What makes a better nanobody against a DUF5622 domain

The target is a DUF5622 domain-containing protein from Thermoprotei.

Target sequence: MGLKHGKFIYVERADGFYVKVRLLKVRFGKKGKSSGDFNNPQNYVVLPFKTRKPPASAVVVKGQDLPDEVRRLVDAV

Starting nanobody, numbered sequentially along the chain: QVQLVESGGGLVQVGGSLRLSCVVSGSISILNLMGWYRQAPGKRREMVADITYTGSPRYAGSVKGRFTISRDNAKKTSYLQMNNVKPEDTGVYYCRLLYAGNYWGQGTQVTVSS

Predicted complex (target, then binder):
């Protein structure tokens, strides 16, 4: 278990849904964060949770910015 | 503690068939990716096939049309059906699970002989 609560993001899908994903061993801060941490699929936990309207303050990313393995899991939700 | 145990490896003749199994023990969510990788002597470990929990498979180009991956979620098991095997399919086959981390089995040897 990495961070106590982890950081959540929402991944935008082509069908208009957003899938909630938890990031492990990642710290957000200023620019310059390591891209290697985001390229490692084992740092993502895809949750069984999707919505058409993510929270207004949510970090939203596109599937193309994820490792292929994570994107495939997101698409399967 | 999650453990992966492969079985079904062995000697198989060129053109023959072999079925590998991988059983996952321990507590995990079903939202995972199960896969098979292989490594021949002197080469890097390479992806062979993987499959999402909903059964959507992906294959390396070198095995597409010859190998089939499947899974049984109730048994927490993935299967790799290897048909029409070739000498280049020889190697150690590793089961992989991607879920909140990356888990590997110990490997099972597949040897294709003429």

Every structure and binding outcome here is computed, not measured.

1. If T52V is applied to the binder, binding is predicted to go up. In CDR2, threonine 52 lies against the target's R72. Valine, similar in shape but with a methyl in place of the hydroxyl, keeps that contact and also reaches the target's L73. Nearby, the binder's R58 gains a salt bridge to the target's D68. A fully nonpolar side chain probably suits the surface formed by the leucine and the arginine's hydrocarbon stem. This design becomes the parent.

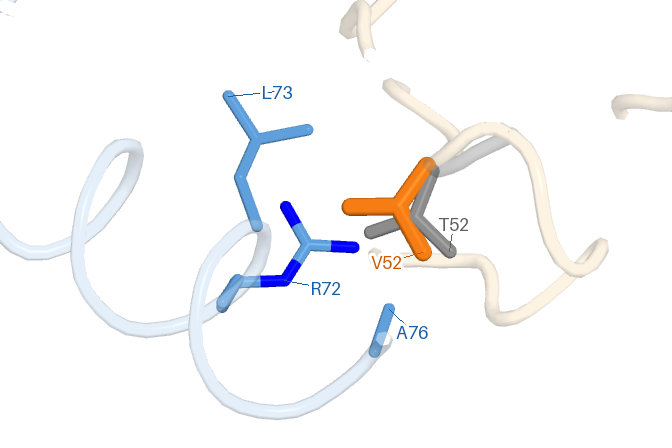
T52V beside the target's R72, L73 and A76, with the old side chain in gray, the new one in orange and target residues in blue. Only one of the repeated predictions is pictured each time, with dashes for its possible hydrogen bonds; a bond that most other predictions lack is treated as absent in the text.

2. For the N32G/V52D variant, the predicted strength of binding shrinks sharply. In the parent, N32 of CDR1 only grazes the target's L73, while V52 rests on R72 and L73. The variant cannot be placed reliably, so there are no new contacts to read. Aspartate may pay dearly for burying a charge beside leucine, and glycine may loosen CDR1, but we cannot separate the two effects. The parent stays.

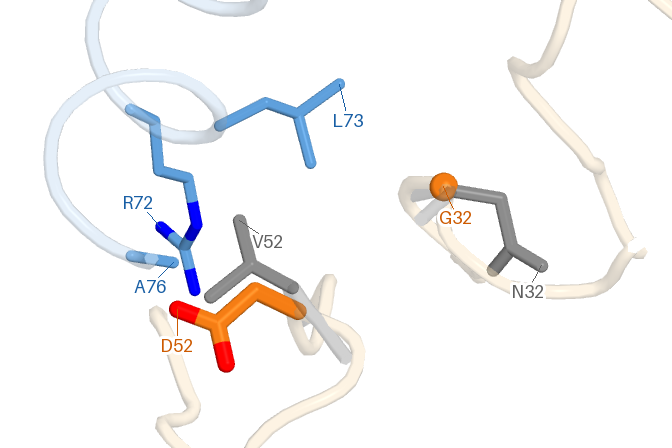
V52D and N32G, with the target's R72, L73 and A76.

3. Here is the call for R58P/N102K: predicted binding is far down. The binder's R58 forms a salt bridge with the target's D68 and lies along R72 despite their like charges, while N102 in CDR3 hydrogen-bonds to the target's Q42 through a backbone contact. No dependable complex emerges for the variant. Proline removes the charge that pairs with D68 and restricts the backbone, a plausible cause, though the lysine may contribute. We keep neither replacement.

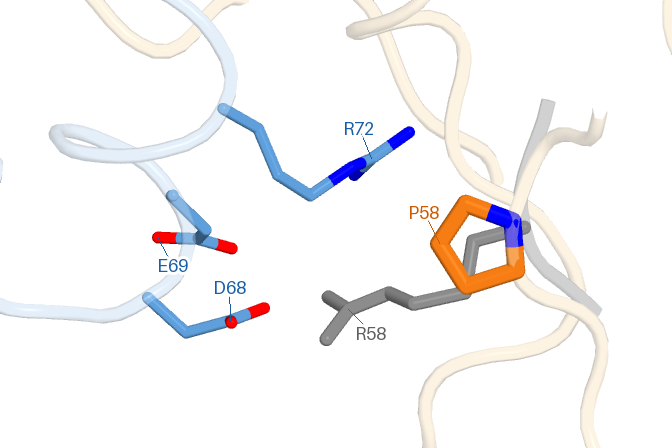
R58P laid onto the parent's pose, with the target's D68, E69 and R72.

4. The T54K/N102T variant's modelled grip on the target is tighter than before. In CDR2, T54 sits against the target's A76, which lysine only brushes. At binder position 102, threonine retains the backbone hydrogen bond with Q42 and adds another to the same residue. The binder's L33 loses contact with the target's L73. The extra hydrogen bond is an appealing explanation, but the replacements come together and neither can claim the gain alone. Both go into the new parent.

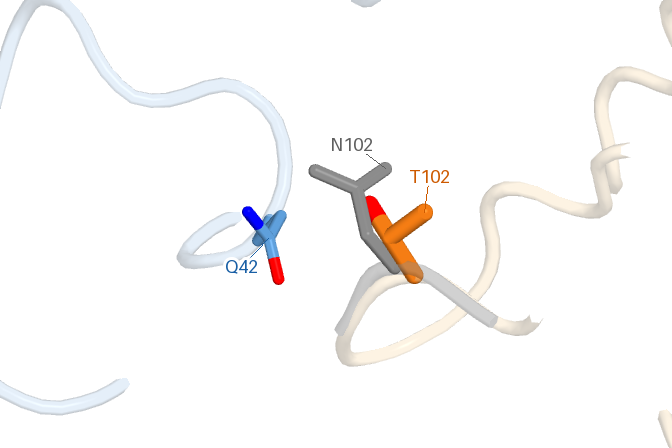
N102T beside the target's Q42.

5. If Y53S/L98A is applied, binding is expected to go down steeply. Y53 in CDR2 covers the target's A76 and hydrogen-bonds to its backbone, whereas serine makes no lasting contact. L98 in CDR3 fits against the target's P41, Q42 and E69, whereas alanine hardly reaches E69. The binder's L31 shifts from the target's L47 to A76, and V52 loses L73. Shortening two large side chains probably leaves too much surface uncovered, and the parent stands.

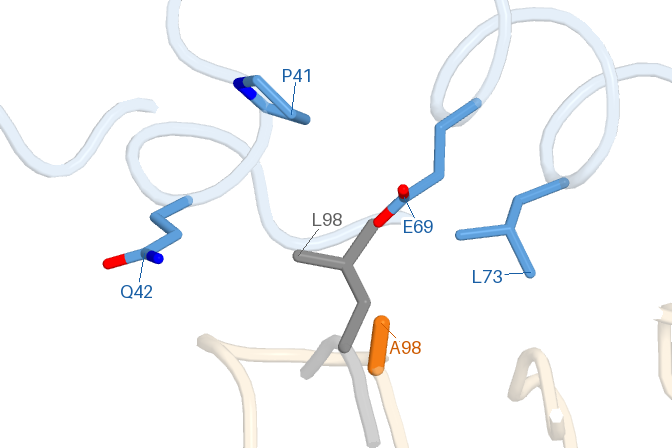
L98A, with the target's P41, Q42, E69 and L73.

6. For the L98F/A100S variant, computed binding weakens greatly. Phenylalanine keeps the target's P41 and E69 and reaches V70 and L73, but gives up Q42. The binder's A100 lightly touches the target's L24, Q42, Y44 and V45, and serine retains only a faint contact with V45. The binder also loses the backbone hydrogen bond from G101 to Q42 and the contact from V52 to L73. The ring may push CDR3 out of position, although serine could share the blame. Neither is carried forward.

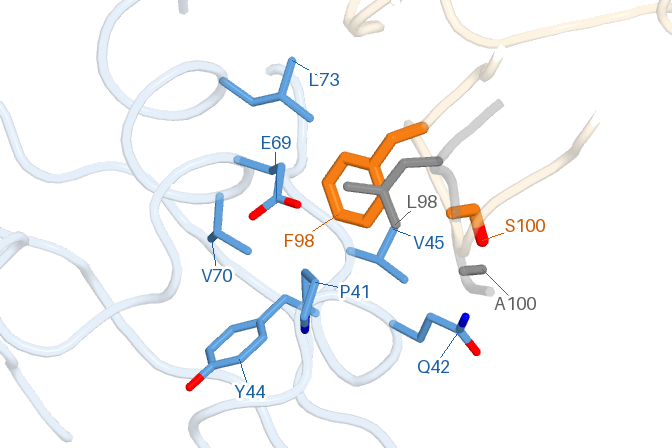
L98F and A100S, with the target's P41, Q42, Y44, V45, E69, V70 and L73.

7. The call for L98R is that predicted binding is far down. Arginine trades leucine's fit against the target's P41, Q42 and E69 for hydrogen bonds to the backbone of P41 and Y44, a salt bridge with E69 and contact with L73. That sounds attractive, but the binder's L33 comes away from E69, and V52 from L73. Burying a long, charged side chain may cost more than its new bonds repay. Together with the alanine and phenylalanine designs, this suggests a site suited to a medium-sized nonpolar residue. The parent keeps L98.

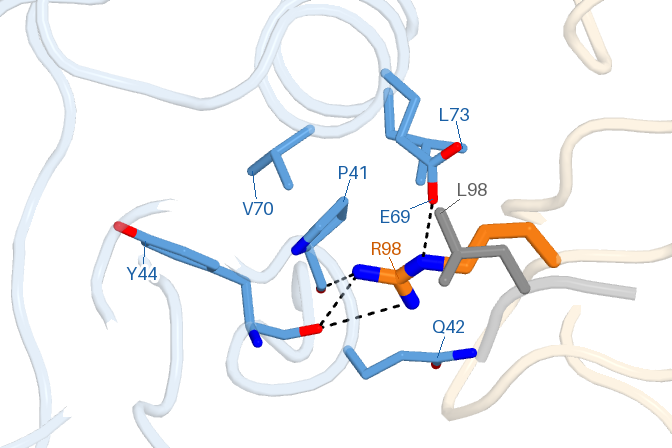
L98R, with the target's P41, Q42, Y44, E69, V70 and L73.

8. The S29G variant's predicted grip is tighter than before. Neither serine nor glycine at this CDR1 position makes a persistent contact with the target, and the binder's L31 actually loses the target's L47. The contacts do not explain the gain, though glycine may let the loop adopt a more comfortable shape. This design becomes the parent.

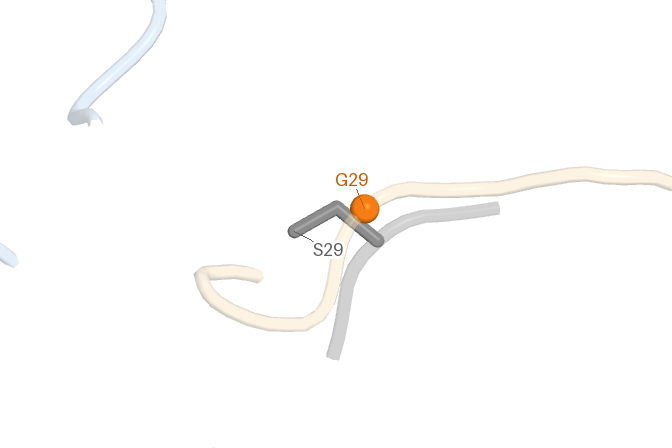
S29G, with no target residue close enough to be drawn.

9. If T102P is applied, binding is predicted to drop a long way. The binder's threonine hydrogen-bonds to the target's Q42, while proline merely leans against it. The binder's R58 also loses a salt bridge to the target's E69. Proline has neither a hydroxyl nor a backbone NH, and both asparagine and threonine bond to Q42, so hydrogen bonding probably matters at this position. T102 stays.

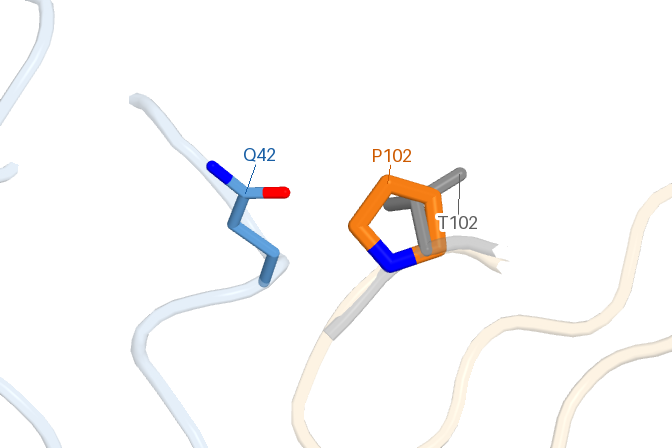
T102P beside the target's Q42.

10. For the Y99N variant, the expected strength of binding shrinks markedly. This CDR3 tyrosine lies against V45 on a target strand, and asparagine finds no regular partner. The binder's A100 settles onto V45 and L31 regains the target's L47, without making up the loss. A broad ring probably covers the nonpolar valine in a way that a short amide cannot. We keep Y99.

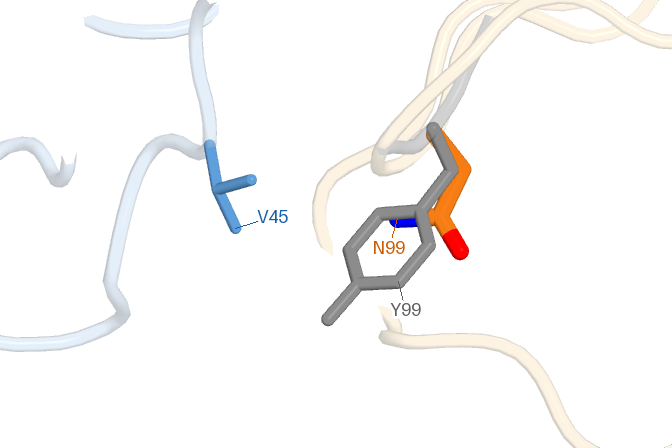
Y99N beside the target's V45.

11. Here is the call for G101N: modelled binding is essentially flat. The CDR3 glycine makes a backbone-to-backbone hydrogen bond with the target's Q42, which asparagine only skims. That bond therefore seems dispensable here, perhaps because the binder's T102 is still available to hold Q42. With no clear gain, the parent is unchanged.

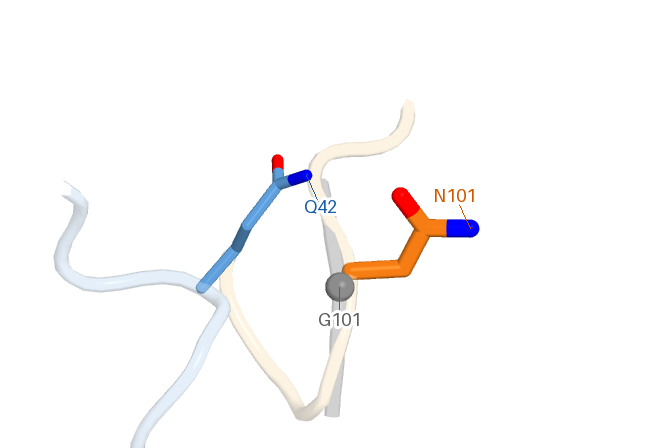
G101N beside the target's Q42.

12. The D50N variant's computed grip is much looser than before. D50 in CDR2 forms a salt bridge with the target's R72 but also sits near the negatively charged E69. Asparagine preserves the size and removes the charge, and the variant has no reliable docked arrangement. We can infer that the attraction to R72 is worth more than relief from the repulsion. D50 remains.

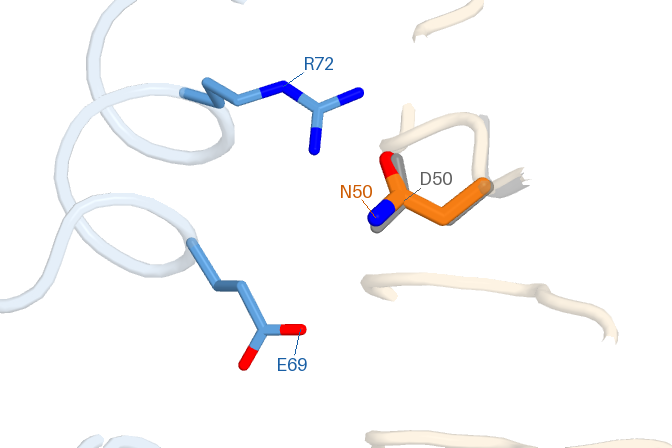
D50N laid onto the parent's pose, with the target's E69 and R72.

13. If V52T is applied, restoring the starting residue, predicted binding goes down sharply. Threonine now touches the target's R72 and L73, just as valine does. The binder's L31, L33 and Y53 even gain contacts with the target's L47, L73 and A76, respectively, although L31 loses V77 and R58 loses its salt bridge to D68. So reaching L73 cannot be valine's whole advantage. Its nonpolar character and the D68 bridge, which accompanies valine in both comparisons, are likelier explanations. We keep V52.

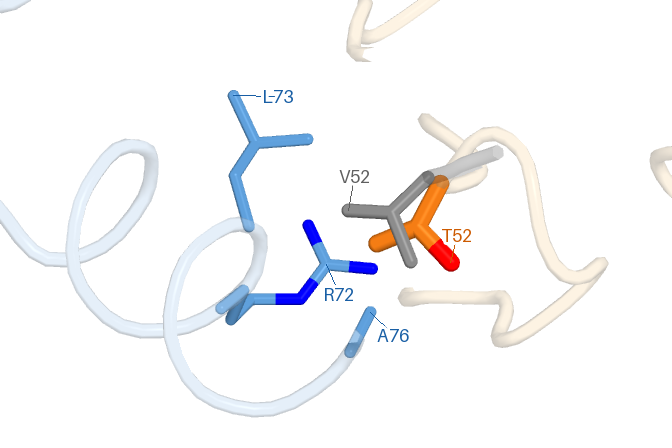
V52T, with the target's R72, L73 and A76.

14. For the N32V variant, predicted binding falls heavily. The binder's N32 has only a glancing contact with the target's L73, yet with valine the complex cannot be modelled with confidence. So small a contact does not account for the result. Asparagine may help shape CDR1, which would also fit the earlier design containing glycine here. The parent keeps N32.

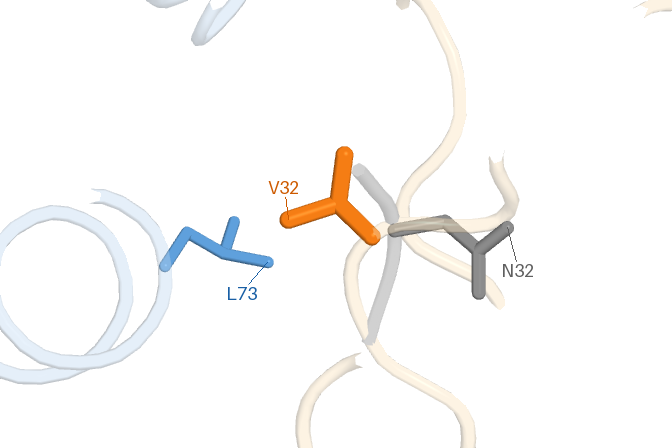
N32V laid onto the parent's pose, with the target's L73.

15. The call for I51Y is that expected binding is far down. I51 in CDR2 scarcely meets the target's R72, and the tyrosine variant yields no trustworthy placement. This position usually faces into the nanobody's core, so a bulky ring may disturb the neighbouring D50 and V52. I51 stays.

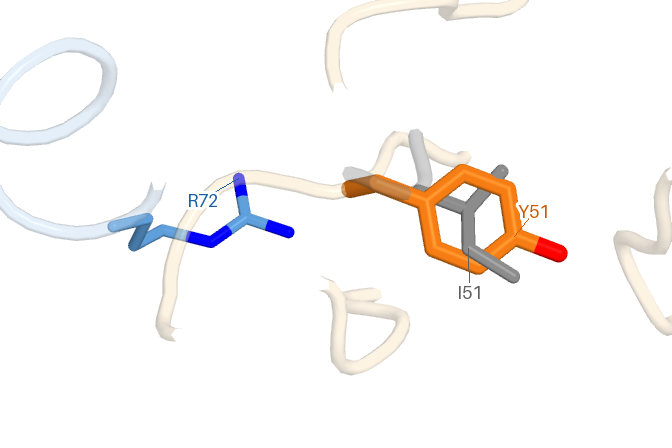
I51Y laid onto the parent's pose, with the target's R72.

16. The L33G/S56L variant's modelled grip is far looser than before. L33 in CDR1 rests against the target's E69, and S56 in CDR2 just brushes R72. The variant's position on the target is too uncertain to give contacts. Glycine could leave a gap and leucine could crowd R72, but this pair cannot tell us which matters. Neither is kept.

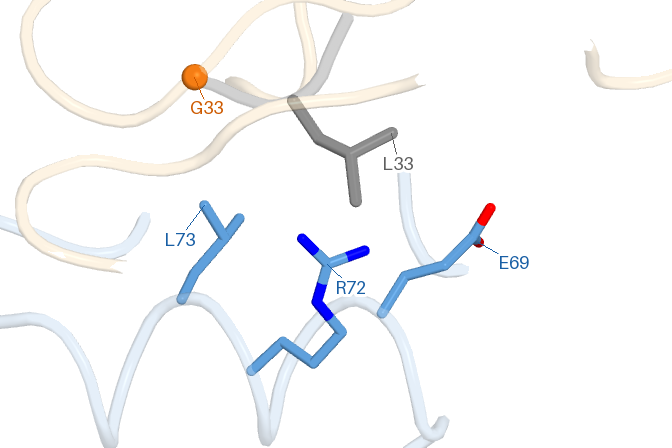
L33G, with the target's E69, R72 and L73.

The best design overall is design 8, which carries S29G/T52V/T54K/N102T. It is predicted to bind far better than the starting nanobody, with moderate confidence in the modelled interface.

Final sequence: QVQLVESGGGLVQVGGSLRLSCVVSGSIGILNLMGWYRQAPGKRREMVADIVYKGSPRYAGSVKGRFTISRDNAKKTSYLQMNNVKPEDTGVYYCRLLYAGTYWGQGTQVTVSS

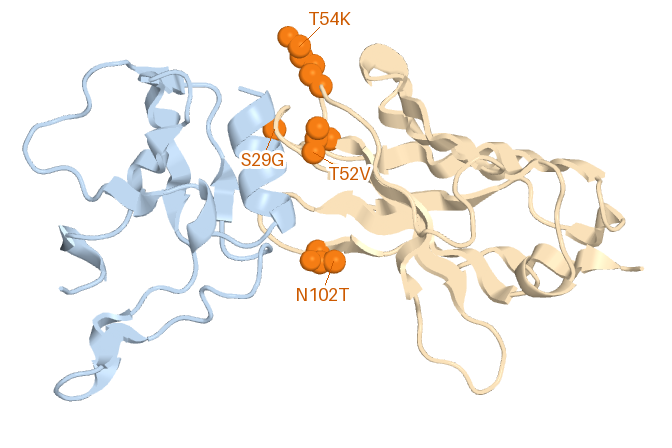
The final complex, with the target in pale blue, the binder in pale orange and the side chains that differ from the start as orange spheres.

So what does this target want from a binder? Along its helix, the predictions favor complementary charges beside nonpolar contact. The binder's D50 pairs with the target's R72, R58 with D68 and E69, and R96 with E69, though R96 is never varied. Binder position 52 favors valine over threonine against R72 and L73, and L33 lies against E69.

On the target's neighbouring loops and strand, the predictions favor leucine at binder position 98 against P41 and Q42, a tyrosine ring at 99 over V45, and a hydrogen-bonding residue such as threonine at 102 for Q42. The binder's L31, also untested, covers the target's V46, P48 and V77. Glycine is favored at binder position 29, and 101 tolerates asparagine.

The predictions argue against neutralizing the binder's D50, putting a polar side chain at 52, a charge at 98 or proline at 102, and swapping Y99 for a small polar residue. They also advise caution with N32 and I51, which hardly touch the target but may hold the binding loops in shape.